# Building a binder for an arginine-rich face: notes on a YlxR domain-containing protein

The chemical problem here is positive charge. The target is a bacterial YlxR domain-containing protein, and the face in play carries one arginine after another, broken only by a small, nearly uncharged strip. A binder has to answer those charges, yet arginine side chains are also long and greasy along their stems, so there is room for packing too. The question at each position is which of the two matters.

Target: MEPVRTCVGCRTRAPRSSLLRIVARDGALVIDEKAVLPGRGAWVHDTDRCVSTALQRRAFGRALRVATPLDTAALDARTTRESLQRNG

The binder is a 94-residue helical minibinder.

Starting binder: GEEEEDKEAERHQAKAAVREEHAEQIDIFLWLLKEYKKNPKNKKLRKFFKIAAKDLKRMFKMYRRAAKRLGLKKIAKDFKKALKAAKKLLKKLN

A model of the two together, with the target as the first chain:
Amino acid sequence: MEPVRTCVGCRTRAPRSSLLRIVARDGALVIDEKAVLPGRGAWVHDTDRCVSTALQRRAFGRALRVATPLDTAALDARTTRESLQRNG
Amino acid sequence: GEEEEDKEAERHQAKAAVREEHAEQIDIFLWLLKEYKKNPKNKKLRKFFKIAAKDLKRMFKMYRRAAKRLGLKKIAKDFKKALKAAKKLLKKLN
């Protein structure tokens, strides 16, 4: 059947096709829209709740085996948190 | 009948899921310990280690309960050991 992965936000298993793949590149989180980029990936539901929870708990770094802070701008832009930060 | 077979398949898949999470979360914890050993006194990295260890502790508790419910006794014991180690790391990190 279709492969499943665990969402790093809510920790529930879901079909891989229903999750965003996140990779680390040059000190930043990158959304791998087509799930084709090489290397280790972390998986998260494409919802504000799951992305925010994973960011708050810093789950991407340990899932990707990166101990240093990662730039989260790509994921911030994908949630409503960016609009709140701009006070627009 | 078929209803019983569907529930047994669900239980089998739940066991497989716990086995996969056991392997992944223990690997993450061992990686975290190696990173800590490299820079145990770095104050910026201590915040990262503390947040990670707290979340791993939470997950080890959850997966230990799941493993116990599913009769995965060796895996449940491994999560118990990992939980103790995560608590010990947290004491070092305050």

Everything below about structure or binding is computed: a structure prediction model proposes the complexes, and its own scoring of the interface supplies every effect on binding. Whether any of these designs binds in reality is unknown.

In the starting model, helices 2 and 3 of the binder do the work. On helix 2, E20 and E21 pair with the target's R13 and R11, E24 and D27 pair with R65, and I28 and W31 pack nearby. On helix 3, D55 pairs with R57 and R62, while L45 and F48 sit on A67. Each design below changes the working design, meaning the best one so far.

## Helix 3 and helix 2 around R62 and A67

The first design carries F48M. F48 is on helix 3 of the binder, where its ring packs on A67 in a loop of the target. Predicted affinity for the target after F48M: sharply reduced, so F48 stays. The model no longer settles on a confident placement for the binder, and there are no new contacts to read. Methionine is also hydrophobic, so the contacts alone don't explain so large a drop.

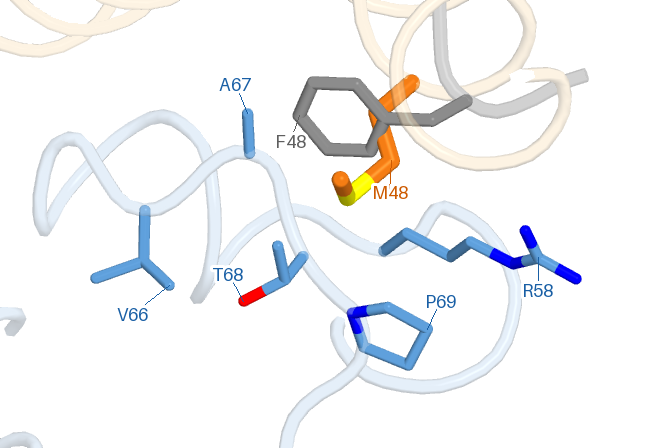
F48M laid onto the earlier pose, with the old side chain gray, the new one orange, and target residues including R58, A67 and P69 blue. The close-ups each come from a single predicted structure, whose polar contacts are dashed; the text counts only contacts that most of the models share.

Next is L56M, further along helix 3. L56 has no steady contact with the target in the starting model. As far as predicted binding goes, L56M is strongly beneficial, and it becomes part of the working design. M56 now packs on the target's R62, and so does its neighbor A52, while A17 loses its contact with R13. A likely reason is that methionine's longer, unbranched side chain can lie along the arginine where leucine doesn't reach.

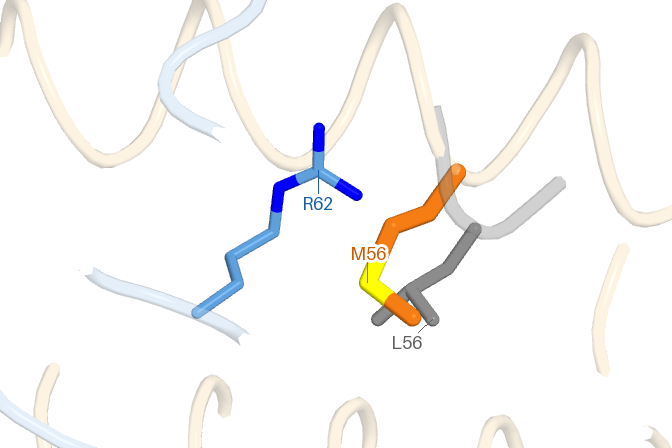
L56M beside the target's R62.

The third design moves to helix 2 with I28K. I28 packs on R62 and R65 of the target. With I28K, the binder may well bind the target far less avidly, by the model's estimate, and I28 is kept. The predicted complex loses its confident arrangement. The probable cause is charge: lysine brings a positive group to a spot already flanked by two arginines.

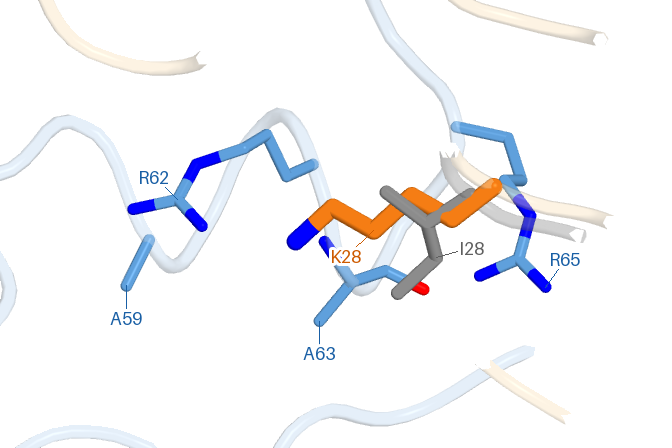
I28K laid onto the earlier pose, near the target's R62 and R65.

M56W returns to the methionine just gained, which packs on R62. Predicted affinity for the target after M56W: greatly reduced, so M56 remains. Again the model can't place the complex with confidence. Tryptophan is much bulkier and more rigid than methionine, and this may be more than the space beside R62 allows.

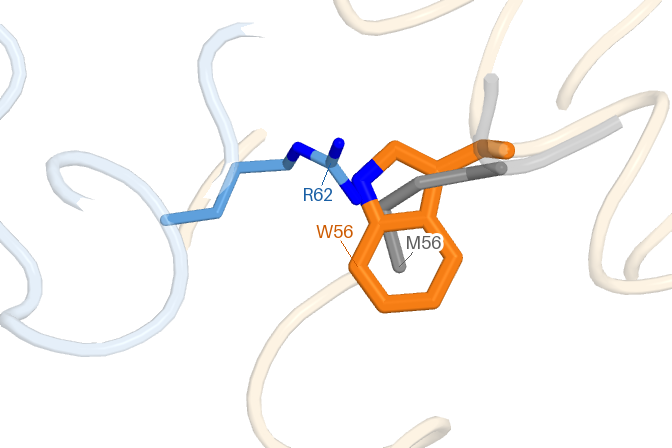
M56W laid onto the earlier pose, next to the target's R62.

## The acids and their neighbors

The next design combines four mutations: E20D, D27S, A52N and M56I. In the working design, E20 pairs with R13, D27 pairs with R65, and A52 and M56 both pack on R62. As far as predicted binding goes, the set is severely detrimental, and none of it is carried forward. No trustworthy pose comes back. D27S removes a negative charge and M56I swaps a flexible side chain for a branched one, but with four changes at once the blame can't be assigned.

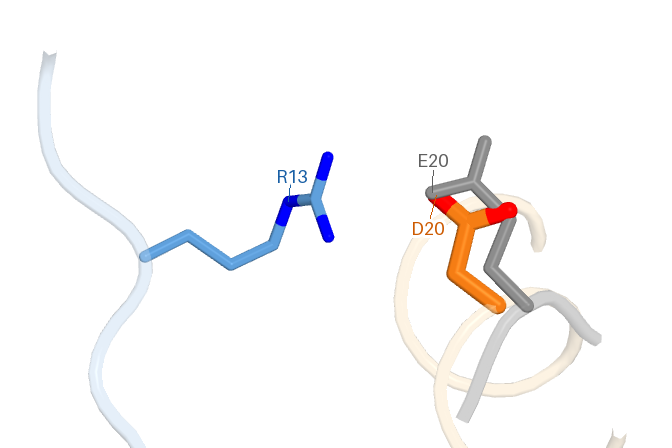
E20D, one of the four mutations, laid onto the earlier pose near the target's R13.

D55N is a cleaner test. D55, on helix 3, forms salt bridges with R57 and R62 in the target and packs against both. With D55N, the binder may well bind the target far less avidly, according to the model, so the aspartate stays. The confident pose disappears. Asparagine is nearly the same size but has no charge, so the lost charge pairing with two arginines is the natural suspect.

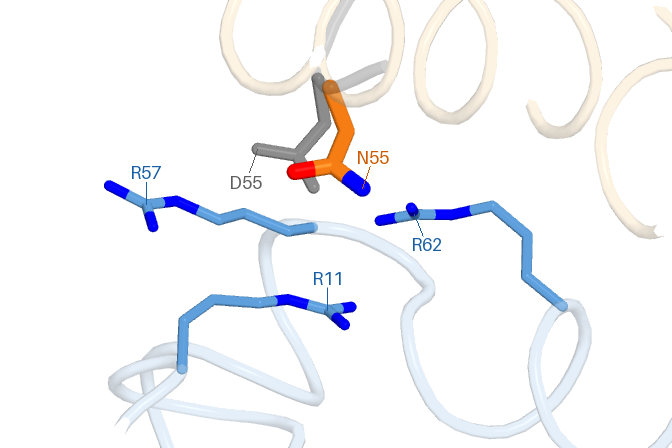
D55N laid onto the earlier pose, with the target's R11, R57 and R62.

Another set of four follows: E20I, W31Q, F48K and A52V. E20 pairs with R13; W31 packs on R62, R65, V66 and A67; F48 now touches R58, G61 and A67; and A52 rests on R62. Predicted affinity for the target after these mutations: drastically reduced, and the working design is unchanged. The interface isn't confidently modelled. The set removes an acid, removes a large aromatic and adds a lysine near arginines, any of which could hurt, and nothing here separates them.

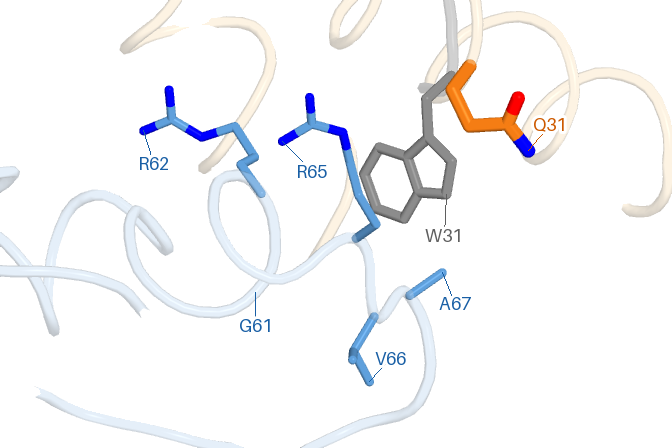
W31Q, one of the four mutations, laid onto the earlier pose near the target's R62, R65, V66 and A67.

Y63E sits near the end of helix 3, where Y63 only grazes the target's R11. As far as predicted binding goes, Y63E is strongly detrimental, so Y63 is retained. E63 makes no steady contact, and F48 loses its packing on R58. An acid near an arginine looks sensible on paper, and the contacts don't account for the size of this loss.

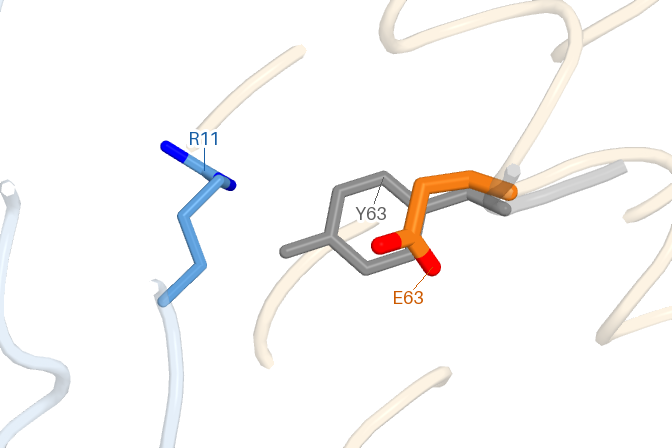
Y63E near the target's R11.

A52D puts an acid on helix 3 at the alanine that packs on R62. With A52D, the binder may well bind the target more avidly, the model predicts, and D52 joins the working design. D52 forms salt bridges with both R58 and R62 and still packs on R62. Around it, the backbone of F48 hydrogen-bonds to R58, the F48 side chain trades A67 for P69, M62 reaches R11, and K47 no longer sits close to R58. The simplest reading is that a negative charge suits a spot between two arginines.

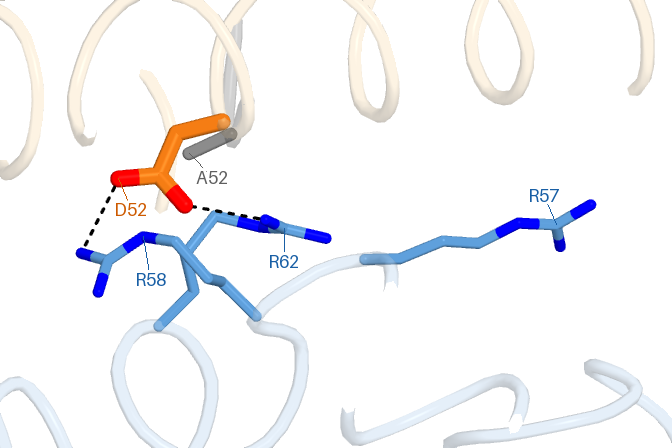
A52D with the target's R57, R58 and R62.

## The first turn of helix 2, and the A67 strip

The next design carries A14D, A16E, E35Q and F48N. A14, in the loop before helix 2, and A16, at the start of that helix, have no steady contact with the target. E35 packs on A67, and F48 holds R58 and P69. Predicted affinity for the target after these four mutations: improved, and all four are kept.

D14 now skims R13, E16 packs on R13, and Q35 stays on A67. N48 still packs on R58, and its side chain hydrogen-bonds to the backbone of A67. Helix 1 and its loop join in as well: E5 pairs with R57, H12 packs on T12, and Q13 hydrogen-bonds to the backbone of R11. W31 lets go of R62. The new acids and the polar N48 both seem reasonable on this surface, but the gain belongs to the set, not to any one member.

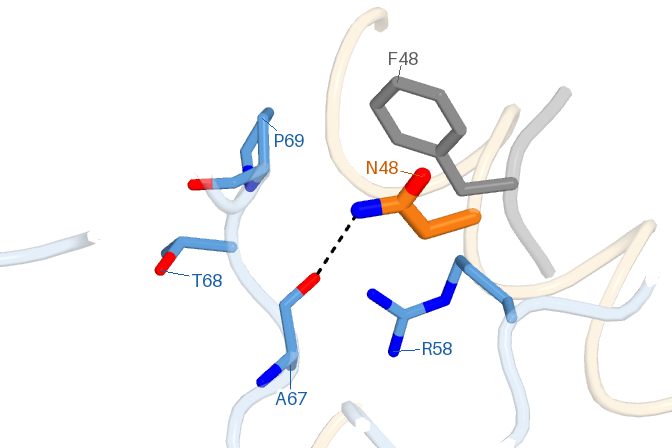
F48N, one of the four mutations, with the target's R58, A67, T68 and P69.

E20V tests the E20 salt bridge with R13 by itself. As far as predicted binding goes, E20V is about neutral, and E20 stays in the working design. V20 only brushes R13, and E16 loses its contact there too. Valine can't pair with an arginine, so this salt bridge probably contributes little to the model's estimate.

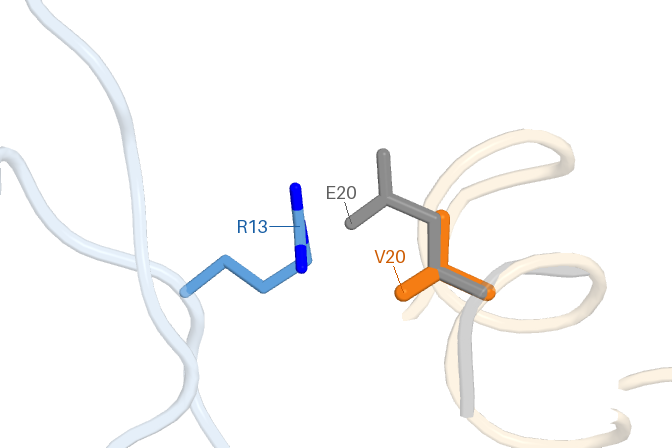
E20V near the target's R13.

I51P changes the middle of helix 3, where I51 packs on R57 and R58. With I51P, the binder may well bind the target less avidly, in the model's view, and I51 is kept. P51 touches nothing steadily. N48 loses its hydrogen bond to A67, D52 its packing on R58, and D55 its salt bridge with R57, while W31 regains R62. Proline disfavors the middle of a helix, which may be why neighboring contacts suffer along with its own.

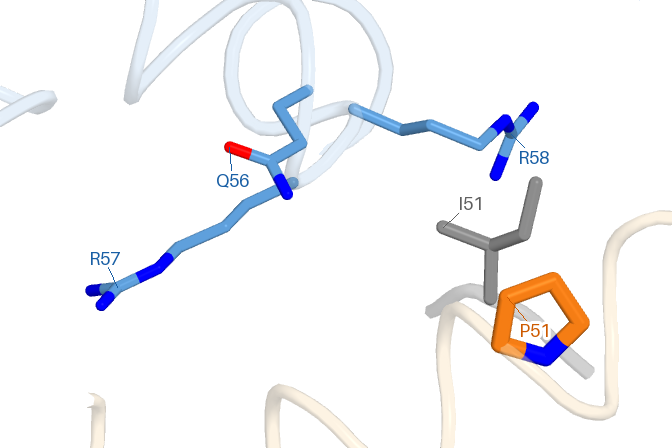
I51P with the target's Q56, R57 and R58.

A17H is on the first turns of helix 2, where A17 packs on R13. Predicted affinity for the target after A17H: essentially unchanged, so the alanine stays. H17 keeps R13 and adds a hydrogen bond to T6, but E16 gives up its own packing on R13. The gain and the loss may roughly cancel.

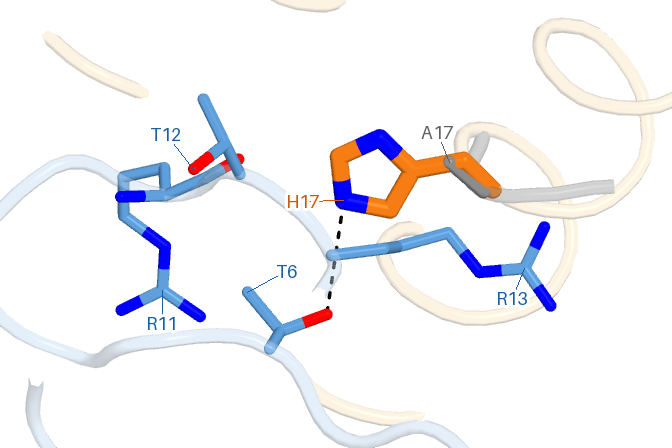
A17H with the target's T6, R11, T12 and R13.

## The far end of helix 3

Four mutations come together next: I28L, D55M, M56F and Y63F. I28 packs on R62 and R65, D55 pairs with R57 and R62, M56 packs on R62, and Y63 now hydrogen-bonds to R11. As far as predicted binding goes, the combination is profoundly detrimental, and it is dropped. L28 keeps only R65, M55 still packs on both arginines but has no salt bridges, F56 stays on R62, and F63 has no steady contact. The helix 1 contacts from E5, H12 and Q13 vanish too. Losing the acid at 55 fits the damage seen with D55N, but this set can't prove it is the cause.

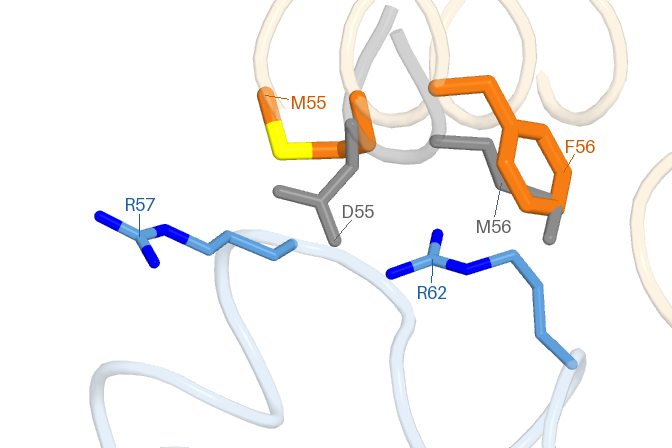
D55M and M56F, two of the four mutations, with the target's R57 and R62.

M62D replaces a methionine that packs on R11. With M62D, the binder may well bind the target about as before, the model suggests, and M62 stays. D62 finds no steady partner, and the contacts of E5, H12 and Q13 disappear again. Since all of that goes at little predicted cost, these contacts probably add little here.

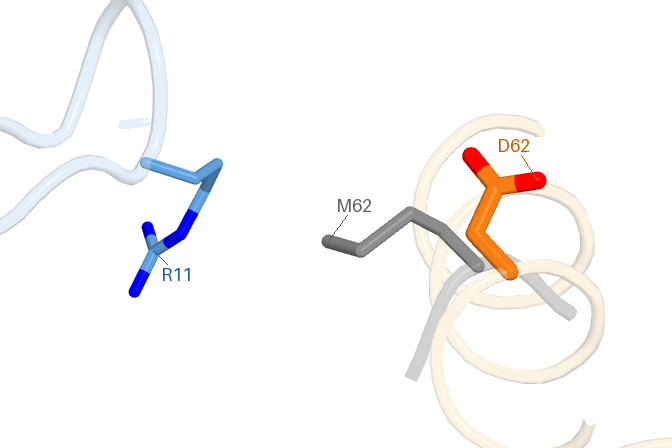
M62D near the target's R11.

The next set is E24Q, N48E, M59Y and M62Q. E24 pairs with R65, N48 packs on R58 and bonds to the backbone of A67, and M59 and M62 pack on R11. Predicted affinity for the target after this set: heavily reduced, so the working design stands. Q24 loses R65, E48 gains a salt bridge with R58 but loses the A67 hydrogen bond, Y59 adds T6 to R11, and Q62 touches nothing steadily. The helix 1 contacts go as well. Losing the charge at 24 is one plausible cause among several.

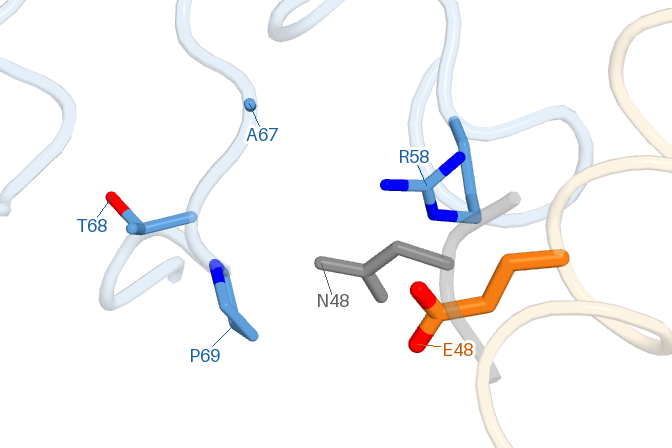
N48E, one of the four mutations, with the target's R58, A67, T68 and P69.

## Checking the charges, from helix 2 to helix 1

D27E keeps the charge but lengthens the side chain at D27, which pairs with R65. As far as predicted binding goes, D27E is close to neutral, and D27 remains. E27 forms the same salt bridge, so the charge probably matters more here than the exact length.

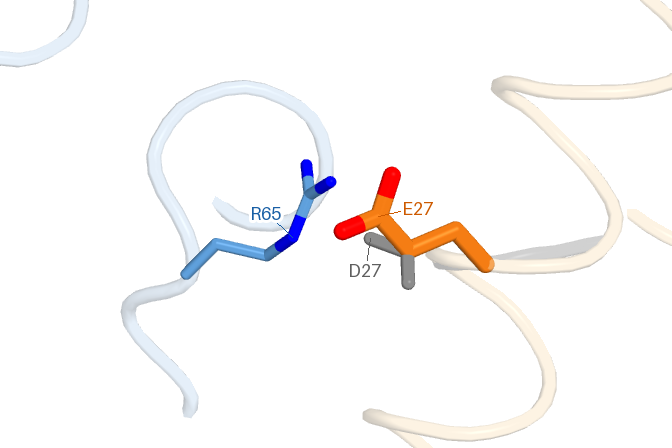
D27E near the target's R65.

D52S removes the acid that arrived with A52D and that pairs with, and packs on, R58 and R62. With D52S, the binder may well bind the target far less avidly, the model indicates, and D52 is retained. The confident pose is gone. Serine is small and uncharged, so it can't replace either salt bridge.

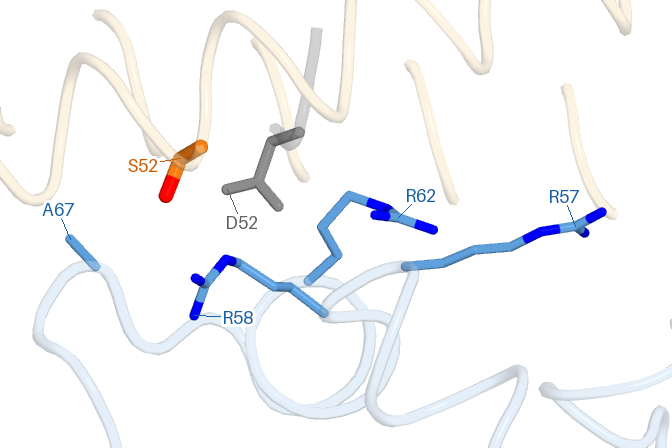
D52S laid onto the earlier pose, with the target's R57, R58, R62 and A67.

E2Y is near the start of helix 1, where E2 just grazes R57. Predicted affinity for the target after E2Y: about the same, and E2 is kept. Y2 has no steady contact. With so little contact before or after, a small effect is unsurprising.

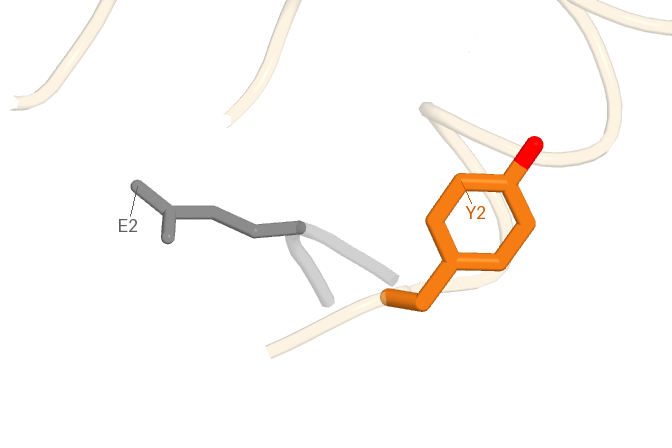
E2Y at the start of helix 1, with the old binder laid onto the new pose and no target residue close enough to draw.

The best design overall is therefore the one carrying L56M, A52D, A14D, A16E, E35Q and F48N. Its predicted binding is far better than that of the starting binder.

Final binder: GEEEEDKEAERHQDKEAVREEHAEQIDIFLWLLKQYKKNPKNKKLRKNFKIDAKDMKRMFKMYRRAAKRLGLKKIAKDFKKALKAAKKLLKKLN

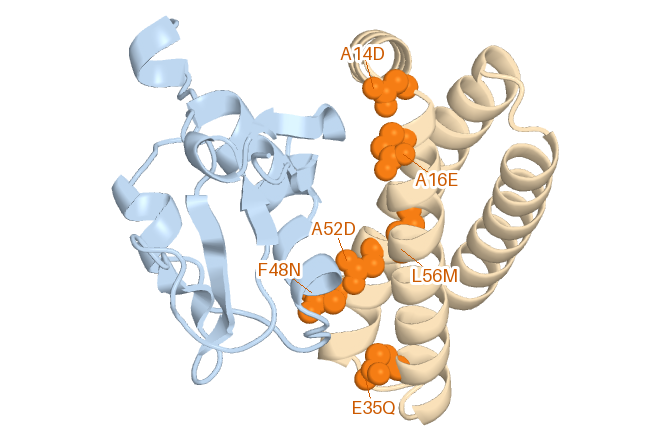
The whole final complex, with the target pale blue, the binder pale orange, and the side chains that differ from the start shown as orange spheres.

## What this target wants from a binder

The predictions favor a binder whose helix 3 presents acids to R57, R58 and R62. Positions 52 and 55 carry the clearest signal: an aspartate helps at 52, and removing the charge at either position is costly. Between them and the target, position 56 favors a long, flexible methionine; tryptophan does badly, and isoleucine and phenylalanine appear only in failing sets.

On helix 2, position 28 favors an uncharged, greasy side chain over lysine. Position 27 accepts either acid opposite R65. E24 and W31 look worth keeping, but they were changed only within sets, so that advice is tentative. Position 48 depends on its surroundings: asparagine arrives in a successful set, while methionine alone, and lysine and glutamate within sets, do not do well.

The edges are more forgiving. Single changes at 2, 17, 20 and 62 make little predicted difference, so a new contact there may buy little. Y63 is best left alone, although the reason it resists glutamate is unclear.

What to avoid is added positive charge facing the arginines, neutral replacements for the helix 3 acids, too much bulk at 56, and proline inside helix 3.